# Reading a nanobody interface with CPXM1

The target is a portion of human probable carboxypeptidase X1 (CPXM1). The site is built from loops that mix aromatic side chains with acidic and basic ones.

Target sequence: TGCPPLGLESLRVSDSRLEASSSQSFGLGPHRGRLNIQSGLEDGDLYDGAWCAEEQDADPWFQVDAGHPTRFSGVITQGRNSVWRYDWVTSYKVQFSNDSRTWWGSRNHSSGMDAVFPANSDPETPVLNLLPEPQVARFIRLLPQTWLQGGAPCLRAEILAC

Starting nanobody (VHH): EVQLLESGGGEVQPGGSLRLSCAASGFTFSHFAISWYRQAPGKQREWVSHIYTGGDTKYAESVKGRFTISRDNAKNTLYLQMSSLRAEDTAVYYCARHHFPRGYDYFDYWGQGTLVTVKP

Folding the sequences together gives this model.
Amino acid sequence: TGCPPLGLESLRVSDSRLEASSSQSFGLGPHRGRLNIQSGLEDGDLYDGAWCAEEQDADPWFQVDAGHPTRFSGVITQGRNSVWRYDWVTSYKVQFSNDSRTWWGSRNHSSGMDAVFPANSDPETPVLNLLPEPQVARFIRLLPQTWLQGGAPCLRAEILAC
Amino acid sequence: EVQLLESGGGEVQPGGSLRLSCAASGFTFSHFAISWYRQAPGKQREWVSHIYTGGDTKYAESVKGRFTISRDNAKNTLYLQMSSLRAEDTAVYYCARHHFPRGYDYFDYWGQGTLVTVKP
């Protein structure tokens, strides 16, 4: 159960391996969706402390390319660290792929439906979710399902993988 | 619907004081940084002051030491306490909710404004 971090926080996973369905701006892009990343503090600093999808994005997702088949075992999320605006995802689903075209979901074994993971309730406190069953794949997506009322889907993440 | 409503403007003598209020509704006020801007007749709108989500404040150099921004999250209200007013402070004052990270010149909502006139 002790799978280590894949490396979003540590930068072992480079920015080029992070993608998203949309971003509100460059300073809220997928390269900012790394656990514990911090907002810039100066008014001219264009980098904030999360990835945020566009508010009108009906199907938001945040994607990590591990670069090779990888056994994914868990996800850690945080909300948006910001001097400008707090936001956070409150629940998400997880999907996997080998080619970034065909995706399958993490399943709730007892119901047979896609598992929905409880996420965050404040900007900073990390929340760990272990997958019901580890999955071997190259790509993993987090798909926000609900988020702070009146807000936007924003997150920072780390992936646990062996 | 997001709404911002400024009040408290009026006429004042040089050296006088006023307190402006901005009543917010339609969003979770405590989760946003909020700013005051002003626009004098014939001039471009200029930033006055900002209060961040964590409560830290920042001021334009022209008002530093004379104006104090504050917020009451329980009342969904932003304040600007103005003292030592000068003729050049005459302007319509607006509160605004910023569209991060675009800086001061881009925001997604602002109020109708309240006029402050400092007599020469």

Numbering runs sequentially along each chain and follows no antibody scheme. All structures and binding effects here come from computation, not experiment.

At the start, the binder's CDR1 makes backbone hydrogen bonds with target Trp84 and Tyr86, CDR2 meets target Val83, Trp84 and Asp43, and CDR3 lies across neighboring loops. Each variant makes one substitution in the baseline, the best design so far, and is compared with it.

## CDR3 and CDR1 around target Arg85

Problem: Binder His99 has no lasting contact with the target. What does H99S do?

Solution: The modelled interface deteriorates. The serine variant has no reliably predicted pose, so contacts cannot explain the loss.

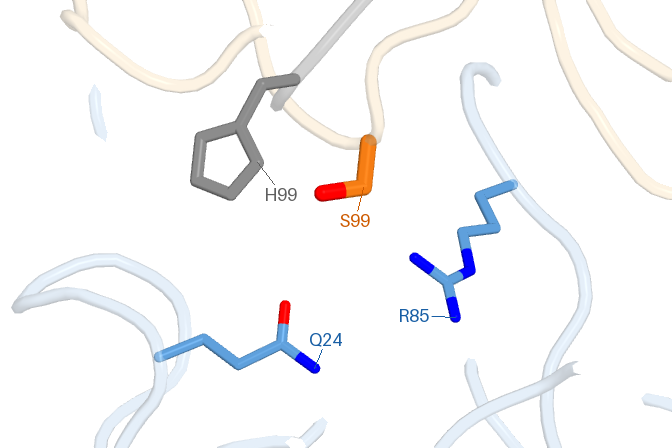
H99S near target Gln24 and Arg85, with the old side chain in gray, the new one in orange and target residues in blue. Throughout, dashed lines are the polar contacts of just the one model drawn; the discussion ignores those that don't recur across predictions.

Problem: How does H99N, placing an amide at the same unengaged position, compare?

Solution: Predicted affinity is essentially unchanged, and the baseline keeps histidine. Asn99 finds no regular partner either. Elsewhere, CDR3 gains contacts while CDR2 loses some, changes that may offset each other.

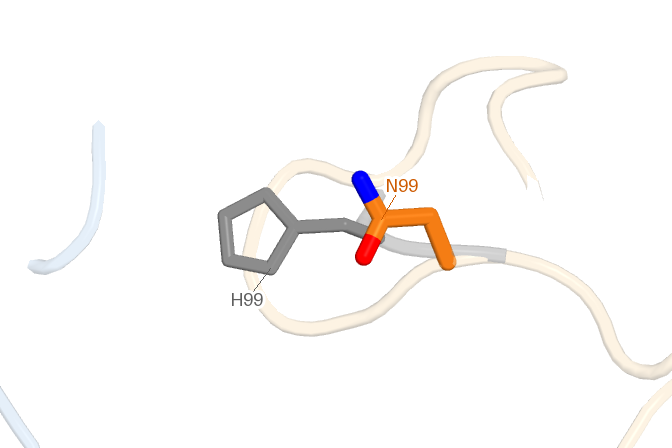
H99N, with no target residue near enough to be drawn.

Problem: Binder Phe100 rests against target Leu28, Leu46, Tyr47, Asp48 and Trp84. What happens when F100I swaps its ring for a branched chain?

Solution: The substitution is predicted to be tolerated, with no advantage, and is not kept. The pose shifts, leaving Ile100 grazing target Gln24 and Arg85. Binder Arg102 gains hydrogen bonds to the backbone of target Glu42 and Asp43, which may compensate for the missing ring.

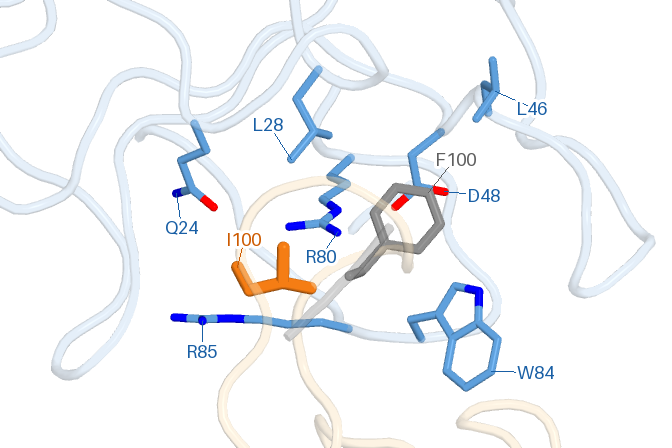
F100I among target Gln24, Leu28, Leu46, Asp48, Arg80, Trp84 and Arg85.

Problem: Binder His99 still lacks a steady partner. What is the effect of a negative charge there, through H99D?

Solution: Predicted affinity increases, and H99D enters the baseline. Asp99 forms a salt bridge with target Arg85. Since the similarly shaped asparagine brings no benefit and serine fares worse, the charge is the likely source of the gain.

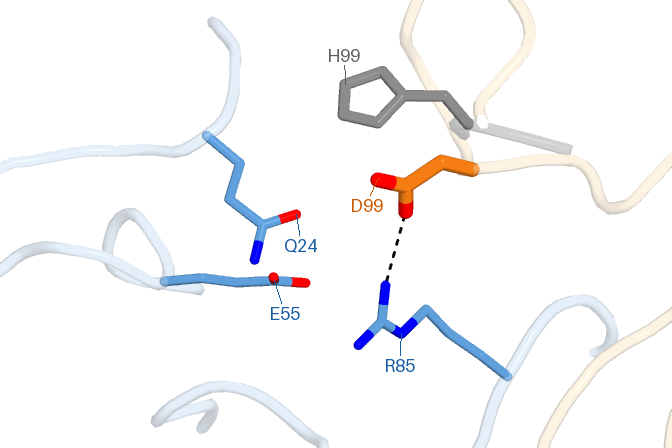
H99D with target Gln24, Glu55 and Arg85.

Problem: In CDR1, binder Phe32 lies against target Arg85. How does adding a hydroxyl with F32Y affect the design?

Solution: This variant probably comes out behind in the prediction, so Phe32 stays. Tyr32 still touches Arg85, but that residue's salt bridge with binder Asp99 disappears amid other contact changes. The hydroxyl may disturb the arrangement around the arginine.

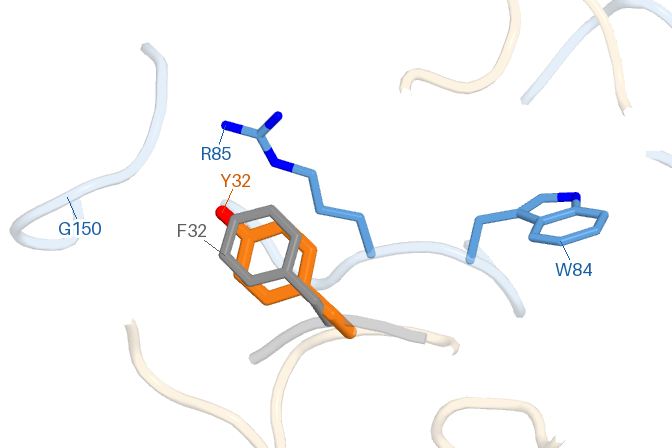
F32Y with target Trp84, Arg85 and Gly150.

## The CDR2 loop

Problem: Binder Asp56 makes no persistent target contact. Does reversing its charge with D56K matter?

Solution: The prediction stays about level, and the baseline stands. Lys56 also lacks a stable partner. Changes elsewhere, including a salt bridge from binder Asp99 to target Arg80, bring no net benefit.

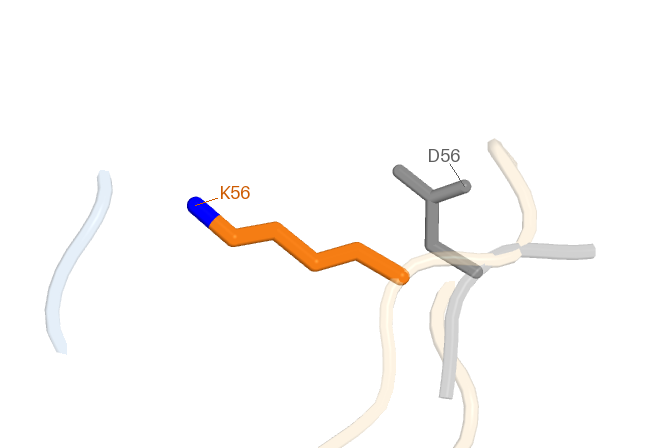
D56K, with no target residue within drawing range.

Problem: What if D56A trims the same unpaired aspartate to a methyl group?

Solution: The modelled interface is neither better nor worse, and alanine is not adopted. Ala56 does not engage the target, though binder Asp99 again reaches target Arg80. Apparently the acid at position 56 contributes little and costs little.

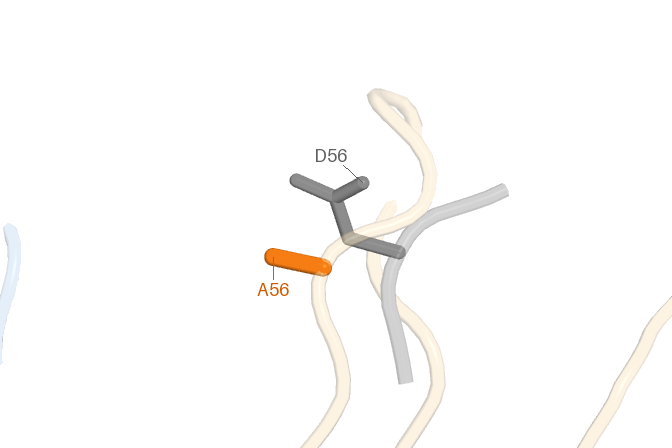
D56A, with no target residue close enough to show.

Problem: D56R replaces the partnerless Asp56 with arginine. How does this variant fare?

Solution: It is predicted to strengthen binding and becomes the baseline. Arg56 hydrogen-bonds to the backbone of target Leu41, and binder Phe100 picks up target Leu28. Lysine carries the same charge without the benefit, so the reach and hydrogen-bonding geometry of the guanidinium group probably matter more than charge alone.

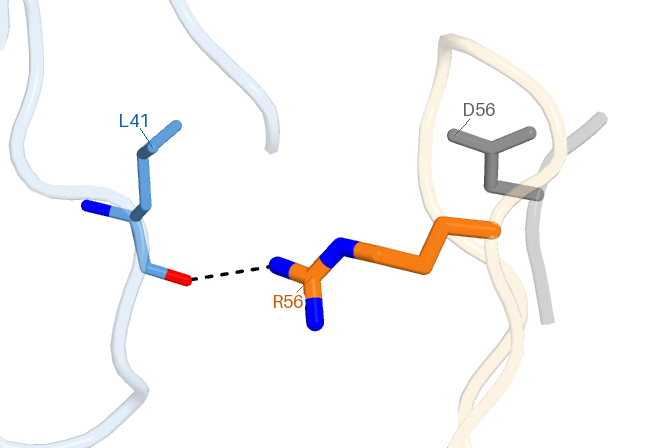
D56R beside target Leu41.

Problem: Binder Gly54 only brushes target Tyr86. What follows when G54W installs a large indole?

Solution: Predicted affinity decreases, and glycine remains. Trp54 contacts target Leu41 and Val83, but binder Arg56 loses its bond to Leu41 and the contacts of binder Phe100 rearrange. The loop may lack room for a ring, or may need the backbone freedom of glycine.

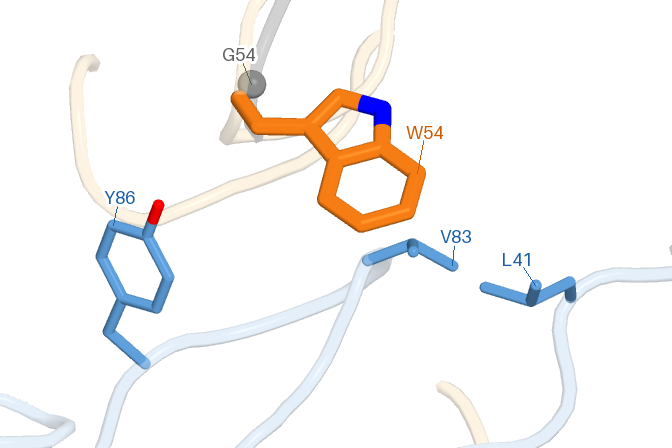
G54W with target Leu41, Val83 and Tyr86.

## Around target Asp43, Val83 and Trp84

Problem: In the current baseline, binder Tyr104 lies along target Asp43, Gly44 and Leu46. What does Y104Q change?

Solution: Predicted binding holds roughly steady, so tyrosine stays. Gln104 keeps the Asp43 contact and hydrogen-bonds to the backbone of target Gly44. That polar link may make up for the lost aromatic surface.

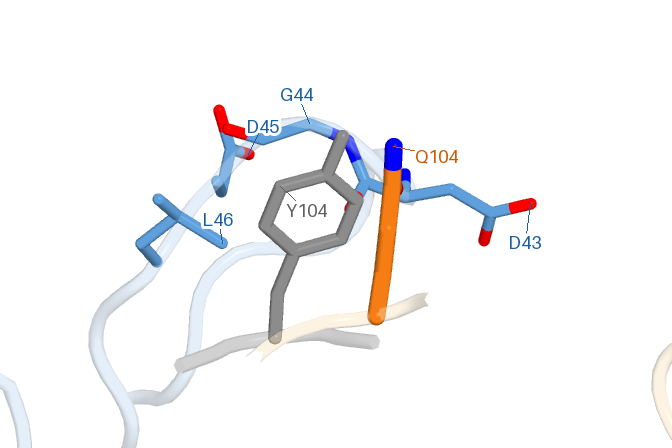
Y104Q alongside target Asp43, Gly44, Asp45 and Leu46.

Problem: Binder His50 hydrogen-bonds to target Asp43 and leans on target Trp84. What comes of H50R?

Solution: The modelled interface improves greatly, and H50R is carried forward. Arg50 forms a salt bridge with Asp43 while staying against Trp84. Histidine is mostly uncharged at neutral pH, whereas arginine is positive and still offers a flat surface. It probably suits both the acid and the indole at once.

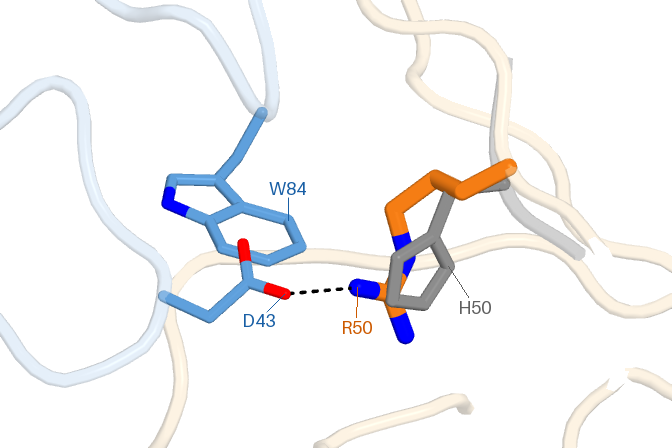
H50R with target Asp43 and Trp84.

Problem: Binder Pro101 now sits against target Trp84. How does the design respond to a flexible side chain, through P101M?

Solution: The substitution is predicted to be damaging and is dropped. Met101 touches target Ser25 instead, and the salt bridge between binder Asp99 and target Arg85 is lost. Proline restricts the backbone, so it may hold CDR3 in a shape that supports its neighbors.

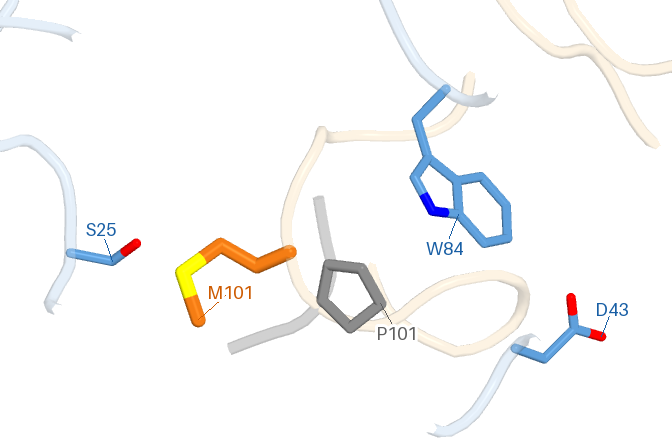
P101M with target Ser25, Asp43 and Trp84.

Problem: Back in CDR2, binder Gly54 still only skims target Tyr86. What does G54Y do on this baseline?

Solution: It is predicted to weaken binding, so Gly54 stays. Tyr54 meets target Val83 and CDR3 gains hydrogen bonds, so the contacts do not explain the decline. The bond from binder Arg56 survives this time, which suggests that both aromatic variants pay another cost, perhaps backbone strain.

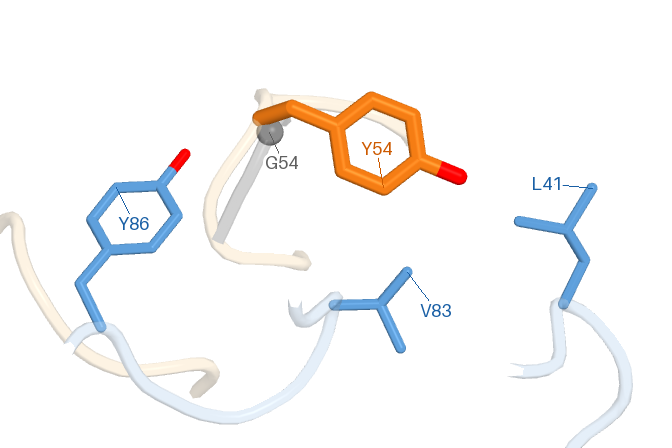
G54Y with target Leu41, Val83 and Tyr86.

## The tip of CDR3

Problem: Binder Phe100 is nestled among target Gly27, Leu28, Leu46, Tyr47, Asp48 and Trp84. What happens when F100N puts a small amide there?

Solution: The variant comes out ahead in the prediction and becomes the baseline. The pose shifts, with Asn100 hydrogen-bonding to target Gln24 and Arg80 and touching Arg85. New backbone hydrogen bonds link binder Thr53, Asp99 and Arg102 to target Tyr86, Arg85 and Ser25, respectively. Isoleucine also shifts the pose on an earlier baseline, but its side chain cannot hydrogen-bond, which may explain why only asparagine gains.

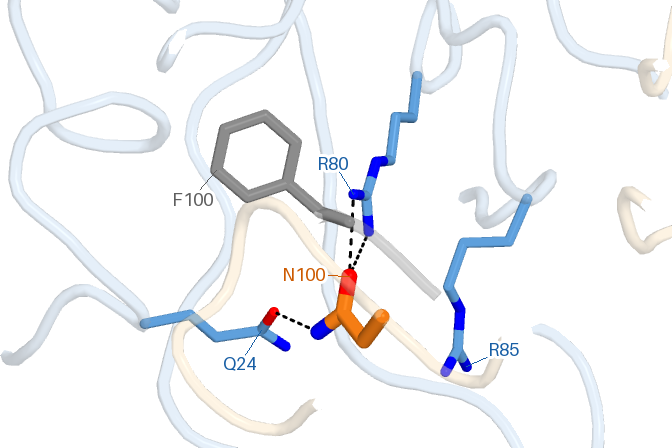
F100N with target Gln24, Arg80 and Arg85, the old binder overlaid on the new pose.

## What CPXM1 asks of a binder

The best design overall is H50R/D56R/H99D/F100N. It comes out far ahead of the start in the prediction, with a confidently modelled interface.

Final sequence: EVQLLESGGGEVQPGGSLRLSCAASGFTFSHFAISWYRQAPGKQREWVSRIYTGGRTKYAESVKGRFTISRDNAKNTLYLQMSSLRAEDTAVYYCARHDNPRGYDYFDYWGQGTLVTVKP

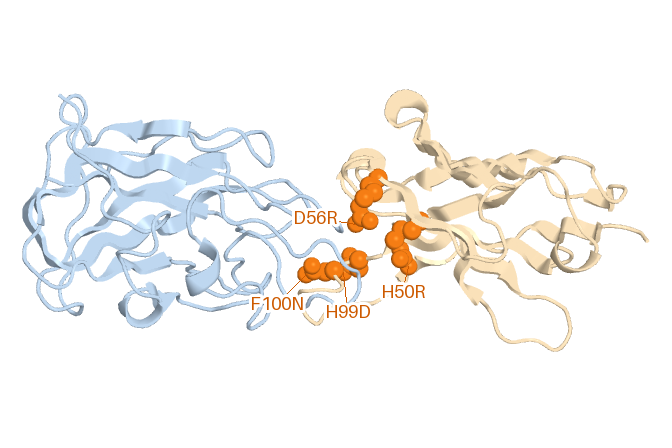
The whole final complex, with the target in pale blue, the binder in pale orange and side chains that differ from the start as orange spheres.

The predictions favor a binder that grips the target loop from Val83 to Tyr86 through backbone hydrogen bonds, here from binder His31, Ala33 and Thr53, and that surrounds target Trp84. Around this core they favor matched charges: above all arginine at binder position 50 for target Asp43, and also aspartate at 99 for target Arg85.

Specific hydrogen bonds appear to add to this. Arginine at binder position 56 reaches the backbone of target Leu41, and asparagine at 100 pairs with target Gln24 and Arg80. In the final pose, binder Arg102 covers much of the patch once occupied by Phe100 and forms a salt bridge with target Asp48, though no variant tests it directly.

The predictions also favor keeping binder Gly54, Pro101 and probably Phe32. They argue against large aromatic rings at 54, methionine at 101 and serine at 99. On this site, a well-placed charge or hydrogen bond seems to count for more than added bulk.